Mutations in a minibinder designed against a Vampirovibrio ribonuclease III domain-containing protein

Target sequence, possibly a single domain of the protein: MSEAADSAFHNLPHPRALAFLGDAVFELFLRELAVAQGLSQSRDLHDFTTRHAKASAQVALFHQLKPHLTEAELELVRQGRNVGVGTGRRSDQAAHRQATGLEALLGALALQQPSRLSELWALARPWLFNPPGAEG

Starting binder sequence: NSDAEEELKKFDKEFEEKEKELKKAMDEEFDRMLEKAKSNGDPEAALANFRRLIKIMALAMVKFFREFERRKRRLEEQ

Folding the sequences together gives this model.
């Protein structure tokens, strides 16, 4: 089965709106994951979601997902990165723009390709519990 | 023109402030829903309500951003 690039996504909102949706979708995913792991206290849930929702954590997650993304998906990430906030120090700017890129992709998938979003979540889930630097 | 650039930066900042406002509302509402679900022993109900809130807020943000796009486009055409 071919998913030709010219029909992969259709009539998407502006990337800034996609990134907002993607941030919320990612937050939901993290909270569902935390609840499934037994983190039911509000403070514990906020700590878990804050740790994984930080721009640096999203950049690391993007690098884990990147080999699995299609060209159309990578183009959405580029579009989201380009509309990300560019204020502050250069290193902070780059991480925030890259996080916005990932969020724009997640928003587009939530709107138009929820099965594909589920595939990406399946890839992300083991990494979130076993990040590469956690080997003991 | 530097005046137009300043107005575009104002629109971007206004958008950021709206994003923060909506995210704070979502976080607060999720915490309230989760606390209620814990007292009833049903965290899945809290998640279902949170899913519904995300959809409502996402649609509101899409509409809000379309208005910003119209205003930015008019400003760039001056």
């Amino acid at each position: 089965m071919s998913e030709a690039a010219d029909s992969a996504f259709h009539n998407l909102p502006h990337p800034r709106a996609l990134a907002f949706l993607g941030d919320a979708v990612f937050e939901l995913f993290l909270r569902e994951l935390a609840v499934a792991q037994g983190l039911s206290q509000s403070r514990d849930l906020h700590d878990f979601t804050t740790r994984h929702a930080k721009a640096s954590a999203q950049v690391a997650l993007f690098h884990q997902l990147k080999p699995h993304l299609t060209e159309a998906e990578l183009e959405l990430v580029r579009q989201g990165r380009n509309v990300g906030v560019g204020t502050g120090r250069r290193s902070d700017q780059a991480a925030h723009r890259q996080a916005t890129g990932l969020e724009a992709l997640l928003g587009a998938l939530a709107l138009q390709q929820p099965s594909r979003l589920s595939e990406l979540w399946a890839l992300a889930r083991p990494w979130l519990f076993n990040p590469p630097g956690a080997e003991g | 023109n530097s005046d137009a650039e300043e107005e575009l930066k104002k629109f971007d900042k206004e958008f950021e402030e709206k994003e923060k406002e909506l995210k704070k509302a979502m976080d607060e509402e999720f915490d309230r829903m989760l606390e209620k679900a814990k007292s009833n022993g049903d965290p899945e109900a809290a998640l279902a309500n949170f899913r519904r809130l995300i959809k409502i807020m996402a649609l509101a943000m899409v509409k809000f951003f379309r208005e910003f796009e119209r205003r930015k486009r008019r400003l760039e055409e001056q």

The binder has 78 residues and lays two helices against a mostly helical site. The target presents a nonpolar stretch (F20, L21, A24, L28, V35 and L45), charged side chains (R16, E27, R31 and E32) and loop residues including P13 and H14. All structures and outcomes here are computational predictions, not measurements. Each mutant is made from the best design so far and compared with it.

Mutant 1 combines F15E and L22H in the binder's first helix, where F15 lies against target R16 and L22 against target F20. It ranks worse than the starting design. The calculation cannot place it reliably on the target, perhaps because polar groups replace nonpolar surface at both positions, though their effects cannot be separated.

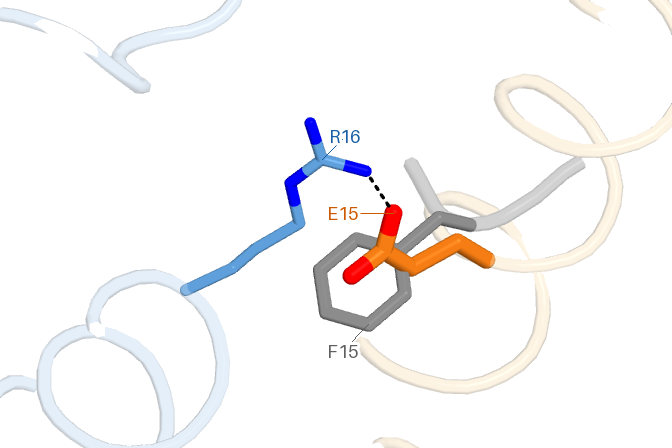
F15E near target R16, with the old side chain in gray, the new one in orange and target residues in blue. The close-ups each come from a single predicted structure, whose polar contacts are dashed; the text follows the consensus of the predictions, so the two can differ.

Mutant 2, F30G, removes a ring that rests on target R31. Predicted binding is essentially unchanged. Glycine only grazes R31, but binder L34 now packs against that arginine and binder M26 against target F20, which may make up for the ring.

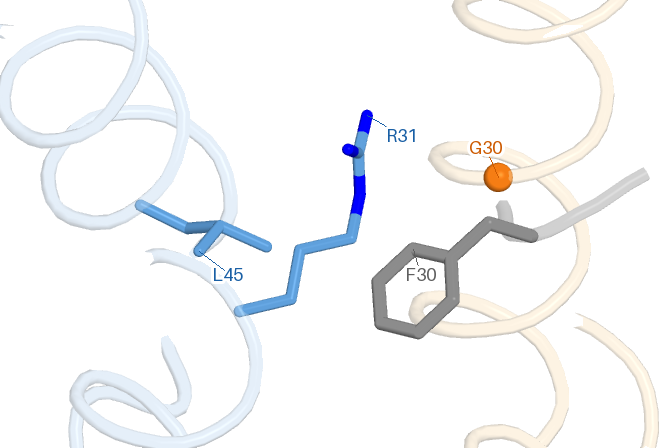
F30G with target R31 and L45.

Mutant 3 pairs L34A with V62I. Binder L34 touches target L45, and binder V62, in the second helix, touches target P13. The pair ranks level with the start. I62 keeps the proline contact, A34 has no consistent partner, and a salt bridge from binder D31 to target R31 disappears. Either these changes matter little here or they offset one another.

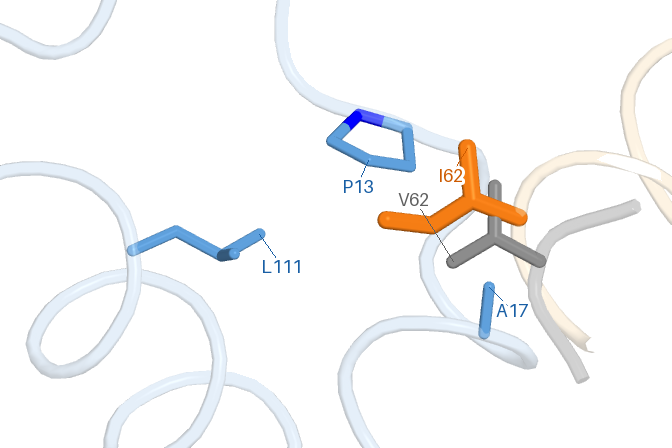
V62I with target P13, A17 and L111.

Mutant 4 again carries L34A, shortening the residue beside target L45, now with F50M, which replaces a ring lying on target L28. The calculation shows no clear preference. A34 hardly reaches L45, while M50 still covers L28 and binder I54 gains target V25. Methionine, flexible and nonpolar, seems an adequate substitute in this setting.

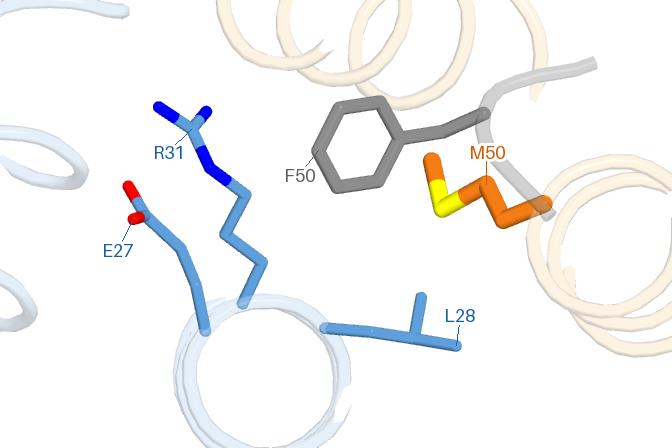
F50M with target E27, L28 and R31.

Mutant 5 introduces A58G and F65L. Binder A58 sits against target L21, and binder F65 against target H14 and R16. Again the ranking hardly moves. G58 makes only marginal contact with L21, and L65 settles on target A17 instead, so smaller side chains appear tolerable at both positions.

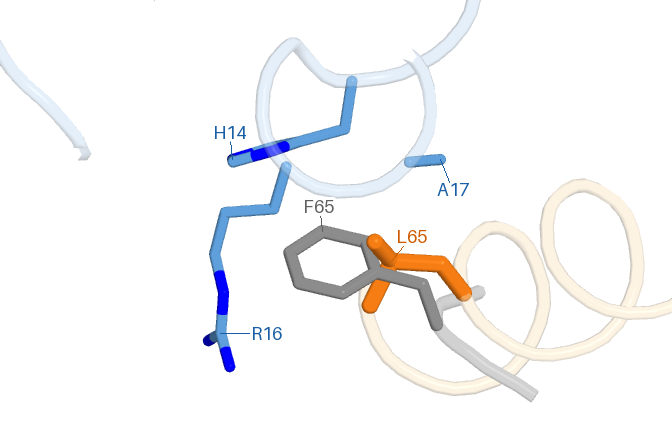
F65L with target H14, R16 and A17.

In mutant 6, M61W enlarges a residue that contacts target F20, and F65Q replaces the ring beside target H14 and R16. This combination underperforms in silico and yields no dependable bound structure. Tryptophan may crowd F20, or glutamine may be too polar for its place.

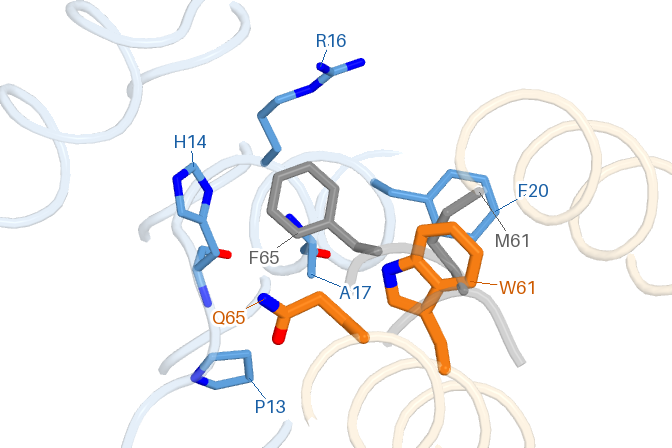
F65Q and M61W with target P13, H14, R16, A17 and F20.

Mutant 7 carries R51L and E69Q. Binder R51 lies along target L28 and forms a salt bridge with target E32, while binder E69 touches target H14. The calculation disfavors the mutant, and its position on the target is uncertain. Leucine cannot pair with E32, a plausible cause, although E69Q may contribute.

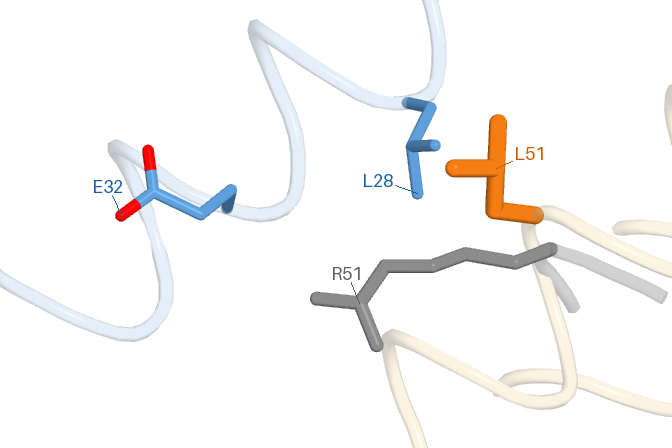
R51L with target L28 and E32.

Mutant 8, D12E, lengthens an acidic side chain that forms a salt bridge with target R16. It ranks about the same as the start. E12 makes no lasting target contact, suggesting that this bridge adds little.

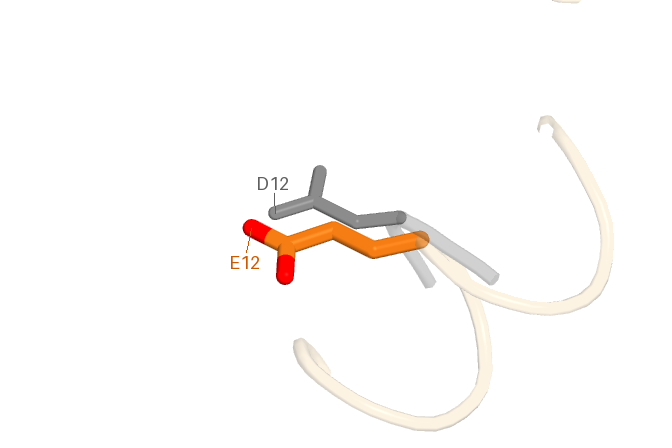
D12E, with the old binder overlaid on the new pose and no target residue near enough to draw.

Mutant 9 joins F30L, at the ring on target R31, with R51I, at the arginine that meets target L28 and E32. Predicted binding is weaker, and no reliable complex emerges. Since position 30 tolerated even glycine, suspicion falls on the loss of R51, but neither mutation is isolated.

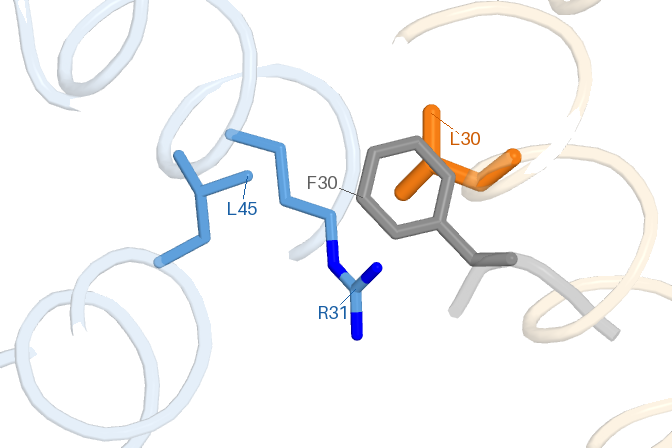
F30L with target R31 and L45.

Mutant 10, F65Y, adds a hydroxyl to the ring that contacts target H14 and R16. It performs on a par with the start in silico. Tyrosine retains both contacts and adds a hydrogen bond to H14, whose value may be offset by displacing water from the polar groups.

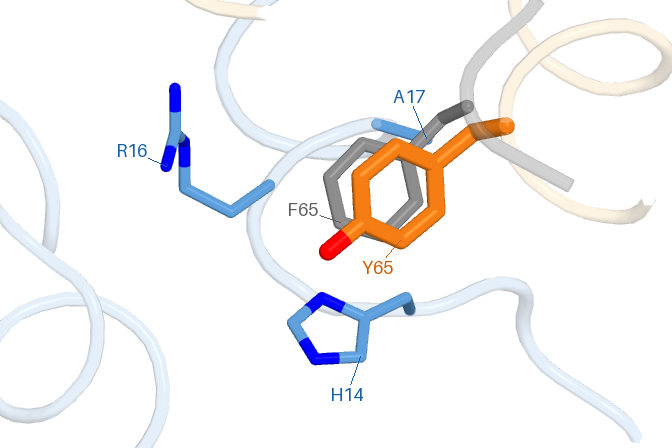
F65Y with target H14, R16 and A17.

Mutant 11 combines M57D with V62I. Binder M57 only brushes target F20, and binder V62 rests on target P13. The pair ranks far better and becomes the best design so far, so both mutations are carried forward. D57 packs against F20 and I62 remains on P13. Elsewhere, binder F50 gains target E27 and binder I54 gains target V25, while the M26 contact with target A24 and the D31 bridge to target R31 are lost. Binder D27 also no longer lies close to the like-charged target E27. The binder appears to settle differently, with closer packing along its second helix and less repulsion.

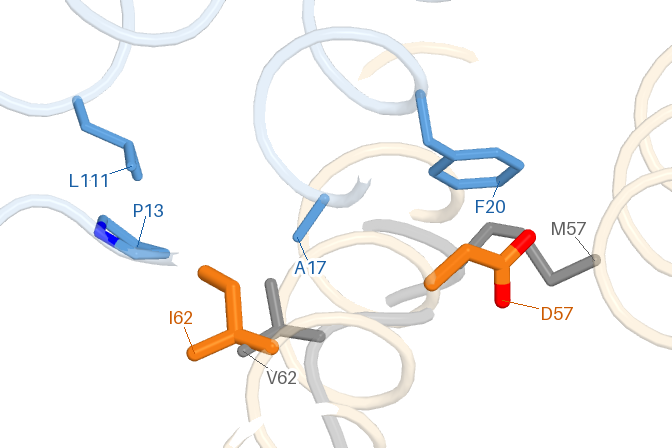
V62I and M57D with target P13, A17, F20 and L111.

Mutant 12, E16L, replaces a binder glutamate that just reaches target R16. It is disfavored relative to mutant 11. Leucine touches R16 no more closely, and binder F30 and I54 lose target L45 and V25, respectively. The negative charge may help near the arginine even without a salt bridge.

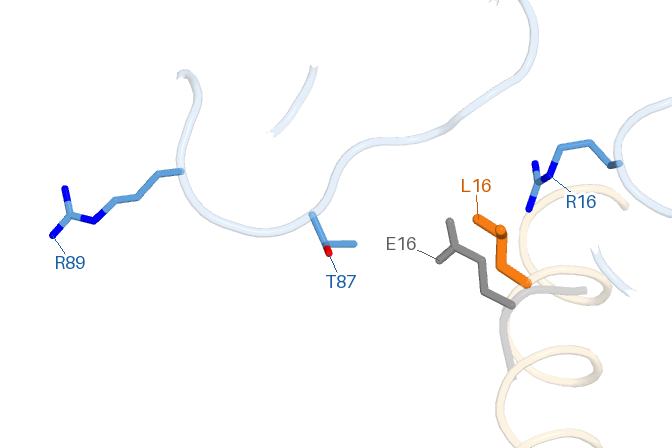
E16L with target R16, T87 and R89.

Mutant 13, D57M, restores methionine where aspartate packs on target F20, leaving I62 in place. Predicted binding weakens. M57 makes little contact with F20, the F50 contact with target E27 and the I54 contact with target V25 vanish, and binder D27 again approaches target E27. This reversal shows that D57 contributes to the gain in mutant 11. Aspartate is an unusual partner for a phenyl ring, so its advantage may lie in a shorter side chain that lets the helix seat more closely.

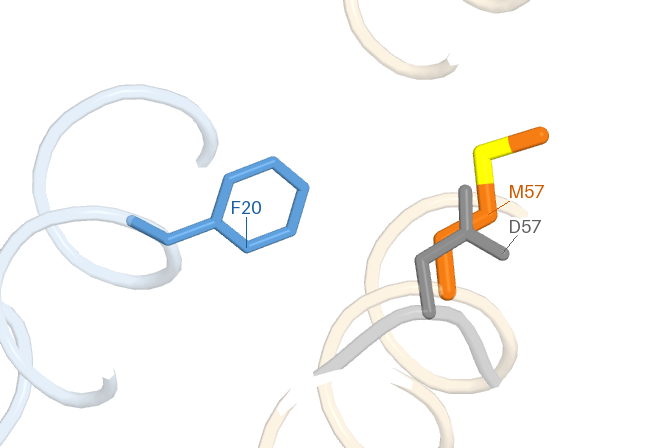
D57M with target F20.

Mutant 14, A37K, changes a residue late in the binder's first helix that has no regular target contact. It outperforms mutant 11 in silico and is kept as the best design so far. K37 does not engage the target either, though nearby binder E35 now packs against target S42. The contacts do not clearly explain the gain, which may be indirect.

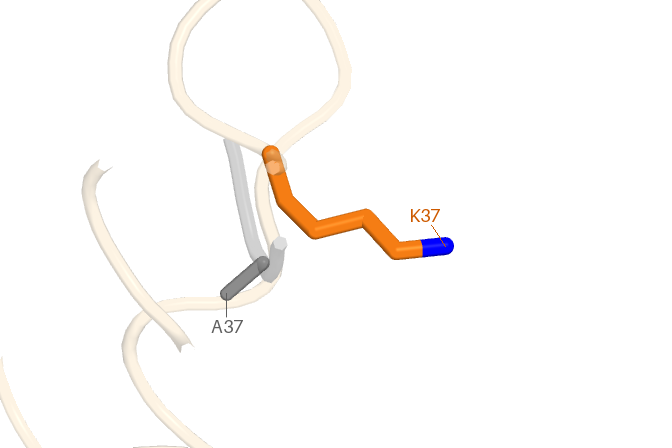
A37K, with no target residue near enough to draw.

Mutant 15, A58L, enlarges the small side chain facing target L21. It ranks far worse than mutant 14. L58 still touches L21, but binder I54 loses target V25. With glycine tolerated earlier and leucine strongly disfavored, the likely explanation is a tight space in which extra bulk pushes the helix away.

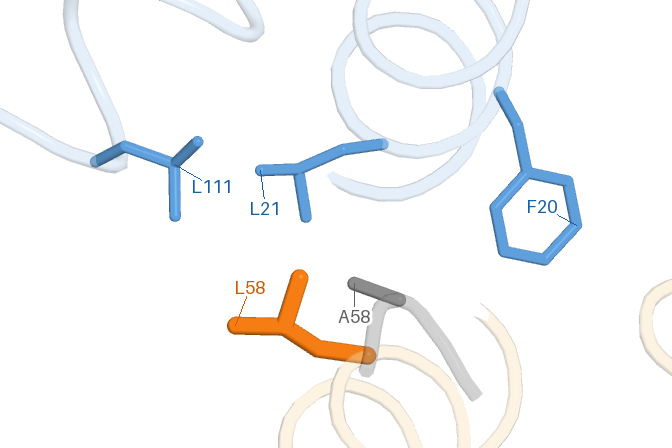
A58L with target F20, L21 and L111.

Mutant 16 combines E16L, at the fringe of target R16, with R51W, at the residue contacting target L28 and E32. Predicted binding is much weaker, with no trustworthy placement of the binder. E16L was already unfavorable alone, and tryptophan probably adds to the cost by removing the salt bridge and introducing bulk. Every mutant lacking R51 has fared poorly, although each carried a second mutation.

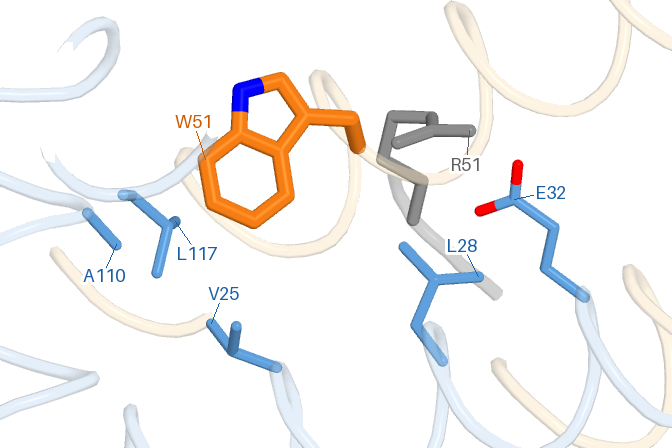
R51W with target V25, L28, E32, A110 and L117.

Mutant 17 is L34A alone. In the best design so far, binder L34 contacts target S40, S42 and L45. The calculation strongly disfavors the mutation and no longer finds a well-defined complex. Alanine was tolerated in mutants 3 and 4, but those had accompanying mutations and came from a design in which L34 packed only on L45. The leucine seems to have become more important as the interface shifted.

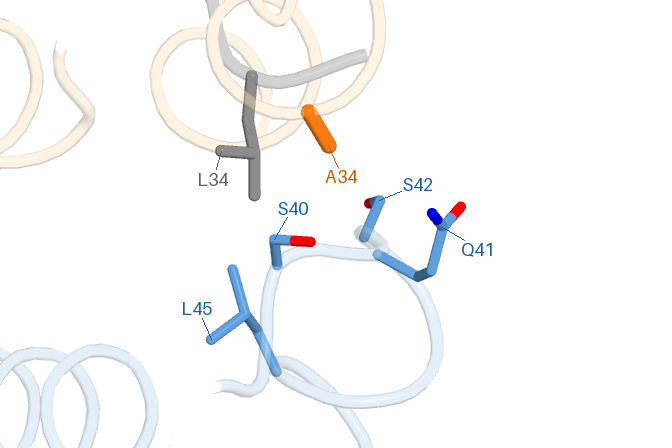
L34A with target S40, Q41, S42 and L45.

Mutant 18, K38R, alters a binder loop residue that touched target S40 and Q41 at the start but has no stable contact in mutant 14. The ranking is practically unchanged, and the mutation is not kept. Arginine preserves the charge and likewise finds no steady partner.

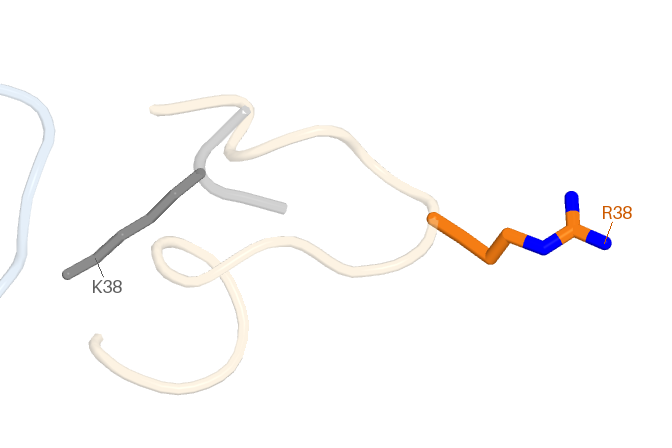
K38R, with the old binder overlaid on the new pose and no target residue near enough to draw.

The best design overall is mutant 14, carrying A37K, M57D and V62I. It ranks far better than the start, and its interface is predicted with confidence.

Final binder sequence: NSDAEEELKKFDKEFEEKEKELKKAMDEEFDRMLEKKKSNGDPEAALANFRRLIKIDALAMIKFFREFERRKRRLEEQ

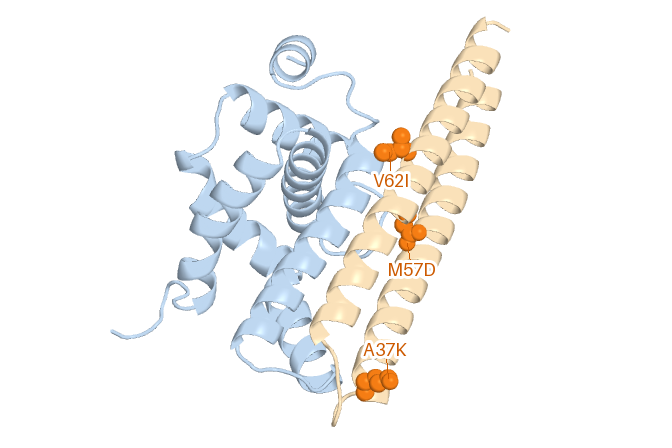
The final complex, with the target in pale blue, the binder in pale orange and the side chains of A37K, M57D and V62I as orange spheres.

The predictions favor a binder that covers this target's nonpolar stretch with closely fitting side chains. In the binder's second helix, L47, F50 and I54 lie over the target surface from A24 to V35, M61 meets target F20, and I62 meets target P13. Position 58 should stay small opposite target L21, and position 57 does better with aspartate than methionine beside target F20. Position 65 accepts phenylalanine, tyrosine or leucine. In the first helix, L34 is needed against target S40, S42 and L45 in the improved design, and lysine is preferred to alanine at 37 for unclear reasons.

Around this packing, the calculations favor keeping binder E16 near target R16 and, on evidence from paired mutations, binder R51 opposite target E32. Bulk at 58 and shortening L34 in the improved design are the clearest things to avoid. The F15E/L22H and M61W/F65Q pairs are also disfavored, and an added hydrogen bond, as with Y65, need not strengthen predicted binding.